# Editing a helical minibinder against an Arhodomonas phasin domain

The target is a phasin domain-containing protein from Arhodomonas aquaeolei, possibly just one domain of it.

Target sequence: METGPETPSMPRPDWSAMLTPQRELMEAWLGFAEQLTRLHMDTMRRCMELALEETRCMMAVHDERSLQDYWQHQRGFLEELDTTIGQELQGVRSLGERLAREVTHTAPAGEGETRANDAA

Starting binder: MDREDDFEDFFFFFEKLFESKDALTKRREKAIDDFEKREKNGDGDGDSDRFLEFQFKMSGNAFLQMKLFMKVSFFFLKFFEKFE

This is the structural model for those sequences.
Amino acid sequence: METGPETPSMPRPDWSAMLTPQRELMEAWLGFAEQLTRLHMDTMRRCMELALEETRCMMAVHDERSLQDYWQHQRGFLEELDTTIGQELQGVRSLGERLAREVTHTAPAGEGETRANDAA
Amino acid sequence: MDREDDFEDFFFFFEKLFESKDALTKRREKAIDDFEKREKNGDGDGDSDRFLEFQFKMSGNAFLQMKLFMKVSFFFLKFFEKFE
């Protein structure tokens, strides 16, 4: 099989070597799914904690001073909510970009892949 | 998994969410700035309707941000269903 680059006639390929790219893609996907789930659940927990704190502050309103205190707290609450949701979106973007890099690096998407160009 | 098309859909969906989120943040900040300017200029000298309008805008913004967060949850369901 000196023509090796075209369609090599191989006796029997190593089954593990044929599965290695698939295994690494599966691991990348599972890692992404795990991290995405953790991020989303953490954000949901933080939003729920904010809602509970807002409810406690609203229930403490009983006169004009406590109403003014509630309104000041509400501004901080809404800023924290805005930040919390923004952080989720930034985290999801980062996780998606990482997954895309891992999938592209593992899959032979381009014949000029950096390792083929570089090595050897 | 169709990696290229799926990643393009993922990033396009999220760019739209980022645009929506940024708009909501800017609307919240503008409403605060407008309300504080009225306080300094004396236009807001105790008008209850003006204060209630501000509170309505802030609560509506929070609702829309929570709705946007729920879109992320829905996207997770679609994403995992697609990669079974």

The site is a long helical surface, with nonpolar target residues such as Trp29, Phe32, Trp71 and Leu89 alongside the charged Arg75, Glu79, Asp82 and Arg93. The 84-residue binder lays two helices against it. All structures and binding changes here are computational predictions, unconfirmed by measurement.

Edits always refer to the binder. Each mutant is compared with the incumbent, the best design so far, initially the starting binder.

## F10L and K21R

This mutant ranks far worse and has no reliable pose. In the incumbent, Phe10 rests on target Phe32, Val92 and Gly96, while Lys21 forms a salt bridge and a backbone hydrogen bond with target Asp82. Both edits preserve chemical character, so shape may matter, but neither can be singled out.

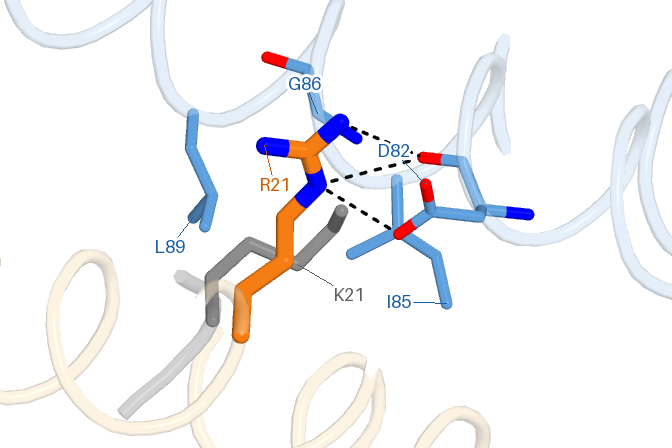
K21R near target Asp82, Ile85, Gly86 and Leu89, with the old side chain gray, the new one orange and target residues blue. These views use one predicted model apiece and draw its polar contacts as dashes; some don't hold up in repeat predictions, and the text doesn't count them.

## E36W and Q65R

The pair is predicted to weaken binding sharply, leaving placement uncertain. Tryptophan cannot keep Glu36's salt bridge to target Arg75. Gln65 hydrogen-bonds to target Asp82, which binder Lys21 and Arg28 already engage, so another cation might crowd that spot.

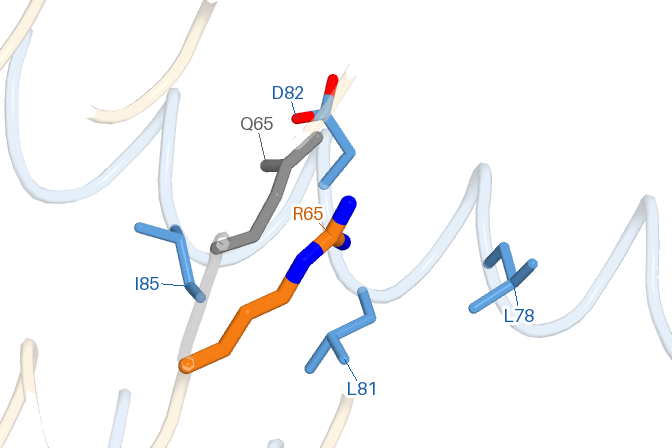
Q65R beside target Leu78, Leu81, Asp82 and Ile85.

## Q55L and F76H

This mutant ranks worse. Leu55 touches target Trp71 as the glutamine did. His76 retains target Leu36 and adds a hydrogen bond to Thr37, but the binder's first helix loses contact with target Leu25, Glu97 and Ala100. A polar ring may suit the Leu36 patch less well than phenylalanine.

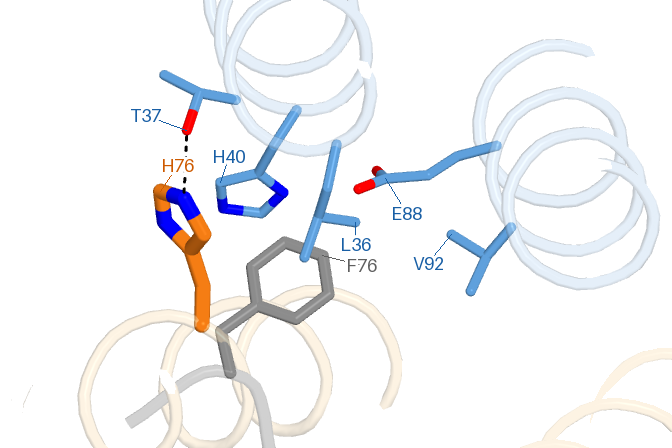
F76H among target Leu36, Thr37, His40, Glu88 and Val92.

## F51W and Q65K

With these edits the design is expected to be a much weaker binder, and no dependable pose emerges. Phe51, which lies against target Trp71, grows bulkier, and Gln65 again becomes a cation. The repeat casts suspicion on positive charge at 65 without isolating it.

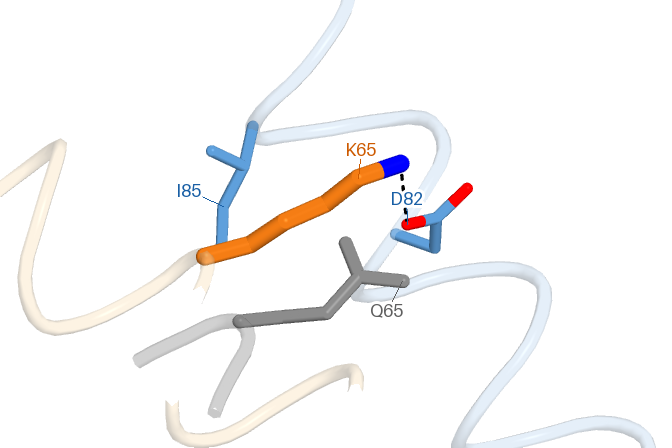
Q65K near target Asp82 and Ile85.

## E15M and F79Y

The mutant ranks worse. Uncharged Met15 gives up the salt bridge to target Arg93 and finds no lasting partner. Tyr79 contacts target Trp29 instead of Phe32, and binder Phe10 and Phe11 lose target Gly96. The missing charge pair is a plausible cost.

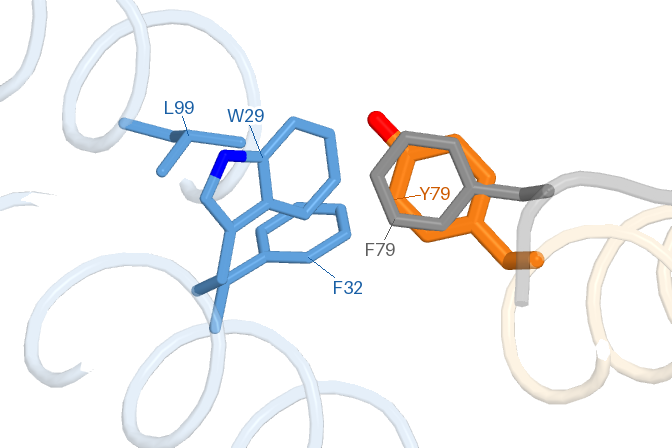
F79Y with target Trp29, Phe32 and Leu99.

## I32V and A62V

Together these are predicted to weaken binding. Shortening Ile32 nearly removes its contact with target Arg75, while Val62 settles against target Leu81, which alanine only grazed. Binder Phe10 also loses target Phe32. The added packing apparently fails to offset the losses.

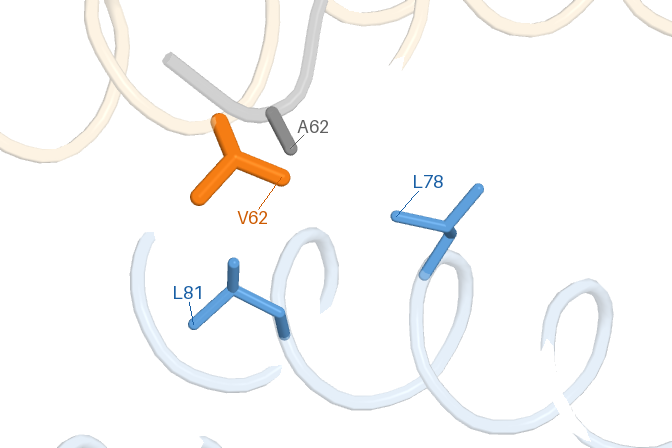
A62V next to target Leu78 and Leu81.

## K21N and R28E

This mutant ranks far worse, with no trustworthy pose. Lys21 and Arg28 both form salt bridges to target Asp82. The edits remove both and put a carboxylate near target Glu79 and Asp82, where repulsion is likely.

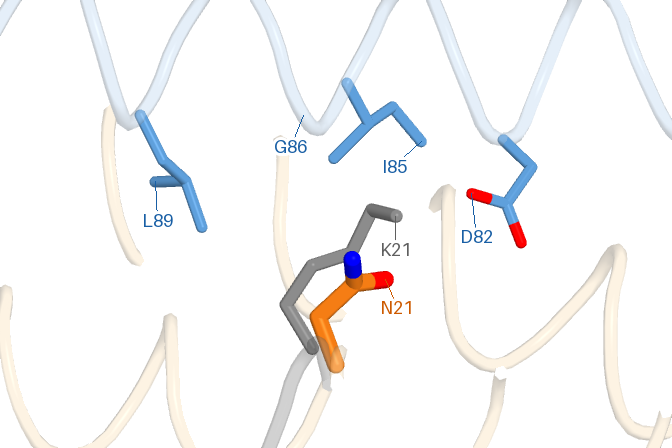
K21N laid onto the incumbent's pose, with target Asp82, Ile85, Gly86 and Leu89.

## K21A and F80I

A large weakening of binding is predicted, and the binder cannot be placed with confidence. Alanine has neither Lys21's charge for target Asp82 nor its reach across Ile85 and Leu89. Ile80 removes a ring that covered target Trp29 and Ala33, which may also contribute.

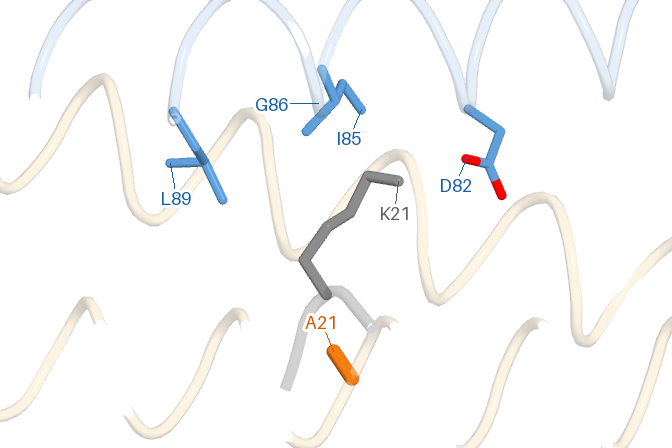
K21A overlaid on the incumbent's pose beside target Asp82, Ile85, Gly86 and Leu89.

## K21R and F69W

The pair ranks far worse. Arg21 keeps both polar links to target Asp82 but leaves Ile85. Trp69 holds target His40, Thr43 and Met44 and hydrogen-bonds to Glu88, yet also leaves Ile85. Binder Thr25 no longer packs against target Asp82. The larger side chains may fit less snugly, though these shifts hardly explain so large a drop.

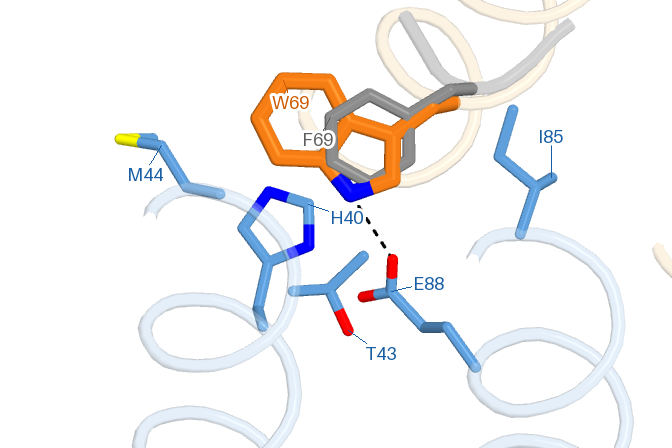
F69W amid target His40, Thr43, Met44, Ile85 and Glu88.

## E15D and R28K

This mutant is expected to be a stronger binder. The shorter Asp15 keeps the salt bridge to target Arg93. Lys28 bridges both target Glu79 and Asp82, whereas arginine bridged only Asp82. Binder Asn61 and Gln65 gain packing on target Leu78 and Leu81, although contacts with Ala100 and Leu89 are lost elsewhere. Better charge pairing may explain the gain, and both edits enter the incumbent.

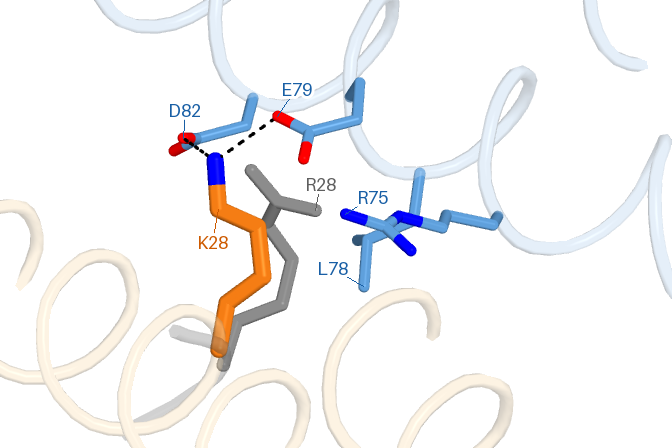
R28K facing target Arg75, Leu78, Glu79 and Asp82.

## F7I and K28D

These edits rank worse. Asp28 loses both salt bridges and sits close to the like-charged target Asp82, echoing the earlier glutamate. Ile7 keeps target Val103 but trades Leu99 for Trp29. Charge reversal seems the likelier cause.

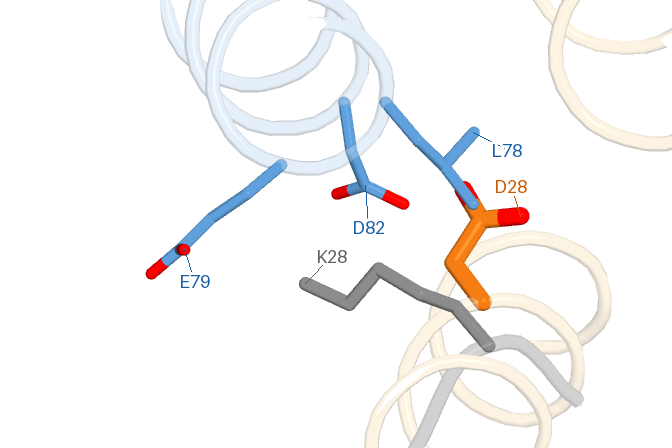
K28D against target Leu78, Glu79 and Asp82.

## F11M and F79L

The ranking is essentially unchanged, and the incumbent stays. Met11 loses phenylalanine's contact with target Gly96, and Leu79 only brushes target Trp29, where the ring had packed. Neither ring appears essential.

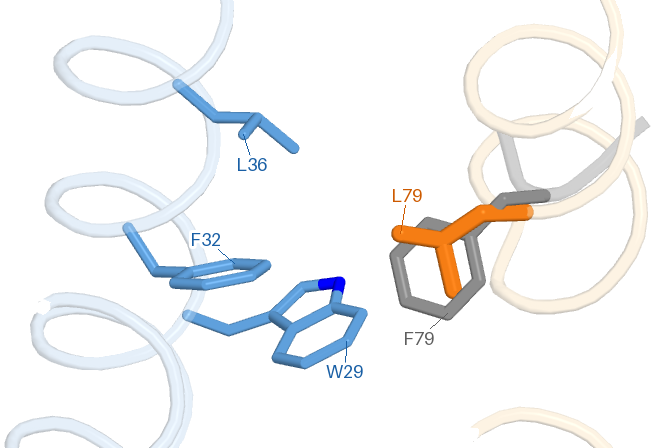
F79L near target Trp29, Phe32 and Leu36.

## E4D and F10I

Predicted binding stays about level, so neither edit is kept. Position 4 has no stable partner before or after. Ile10 lets go of target Phe32, Val92 and Gly96, and binder Asp15 loses its bridge to target Arg93. The contacts do not explain why this costs so little, but the result argues against blaming the earlier F10L and K21R drop simply on the missing ring.

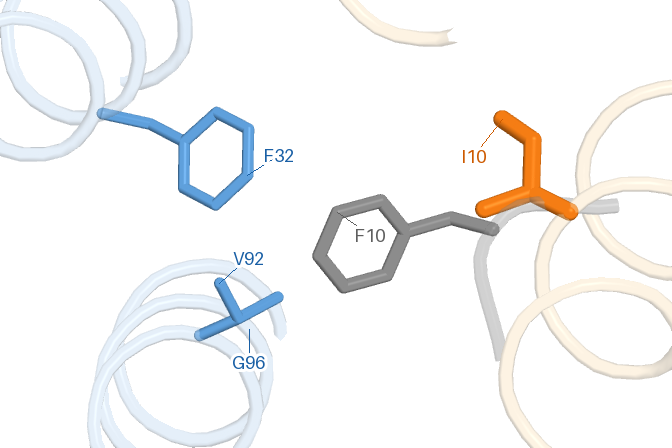
F10I with target Phe32, Val92 and Gly96.

## F18D and F54Y

The pair is predicted to strengthen binding. Phe18 lay across target Leu89, Gln90 and Arg93; Asp18 instead forms a salt bridge to Arg93, joining binder Asp15. Tyr54 lightly touches target Arg75, where phenylalanine had no regular partner, and binder Met58 gains packing on that arginine. An acid plausibly suits Arg93 better than a ring, though the credit cannot be divided. Both edits join the incumbent.

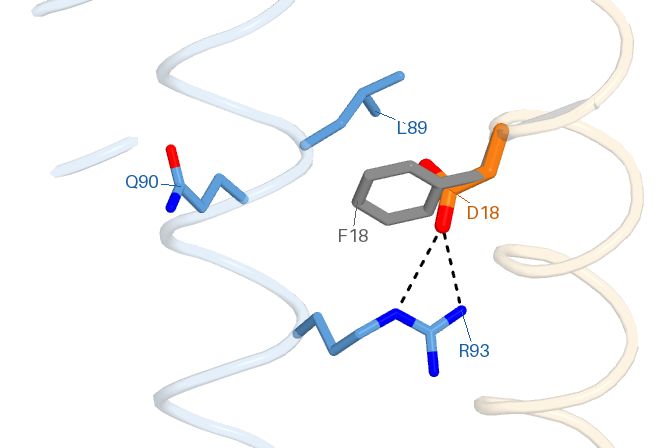
F18D beside target Leu89, Gln90 and Arg93.

## F35K and F76T

This mutant ranks far worse and lacks a credible pose. Phe76 spans target Leu36, His40 and Val92, a surface that small, polar threonine probably cannot cover. Phe35 has no steady contact with the target, but a lysine there could disturb the binder's own packing.

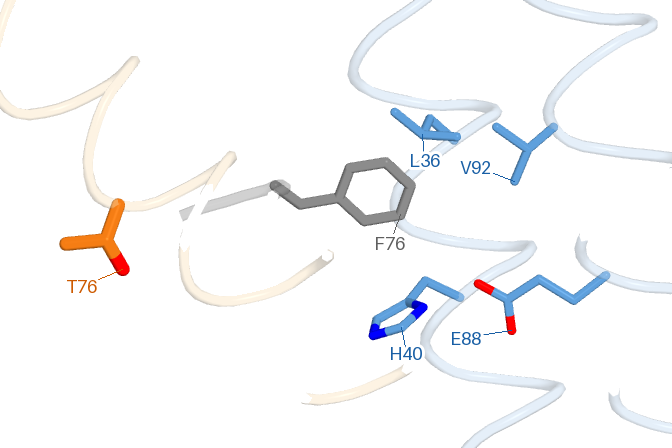
F76T placed on the incumbent's pose, with target Leu36, His40, Glu88 and Val92.

## E29L and E36F

The result is expected to be a far weaker binder, with its position unresolved. Glu29 has no consistent target partner, whereas Glu36 pairs with target Arg75. Both aromatic replacements at 36 now accompany large drops, suggesting that this salt bridge matters.

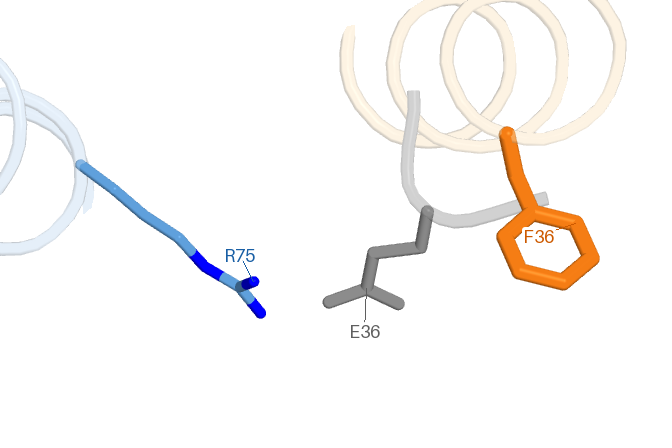
E36F superposed on the incumbent's pose near target Arg75.

## The final design

The best design carries E15D, F18D, R28K and F54Y. It ranks far better than the start, and its interface is predicted with confidence.

Final sequence: MDREDDFEDFFFFFDKLDESKDALTKRKEKAIDDFEKREKNGDGDGDSDRFLEYQFKMSGNAFLQMKLFMKVSFFFLKFFEKFE

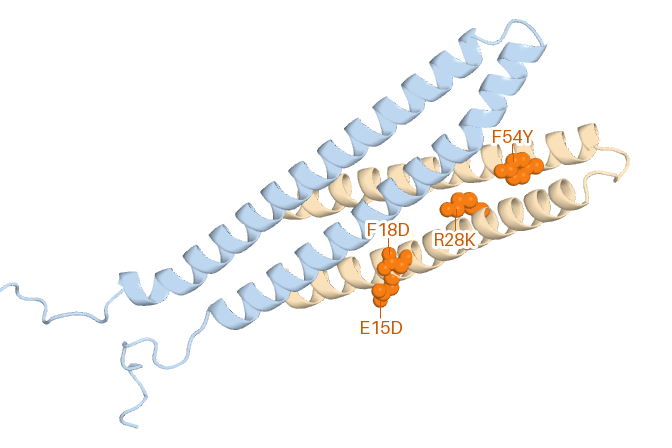
The whole final complex, with the target pale blue, the binder pale orange and side chains that differ from the start as orange spheres.

## What this target wants

Every mutant carries two edits, so preferences at single positions are inferences. Along the binder's first helix, the predictions favor matched charges: lysines at 21 and 28 for the target's acidic Glu79 and Asp82 patch, aspartates at 15 and 18 for target Arg93, and glutamate at 36 for target Arg75.

On the second helix, they favor neutral, hydrogen-bonding Gln65 at target Asp82, Phe69 against target His40, Met44 and Ile85, and Phe76 over target Leu36 and Val92. The rings at binder positions 10, 11 and 79 appear more negotiable.

The predictions disfavor replacing Lys21, even with arginine, as well as acids at 28, aromatics at 36, cations at 65 and polar residues at 76.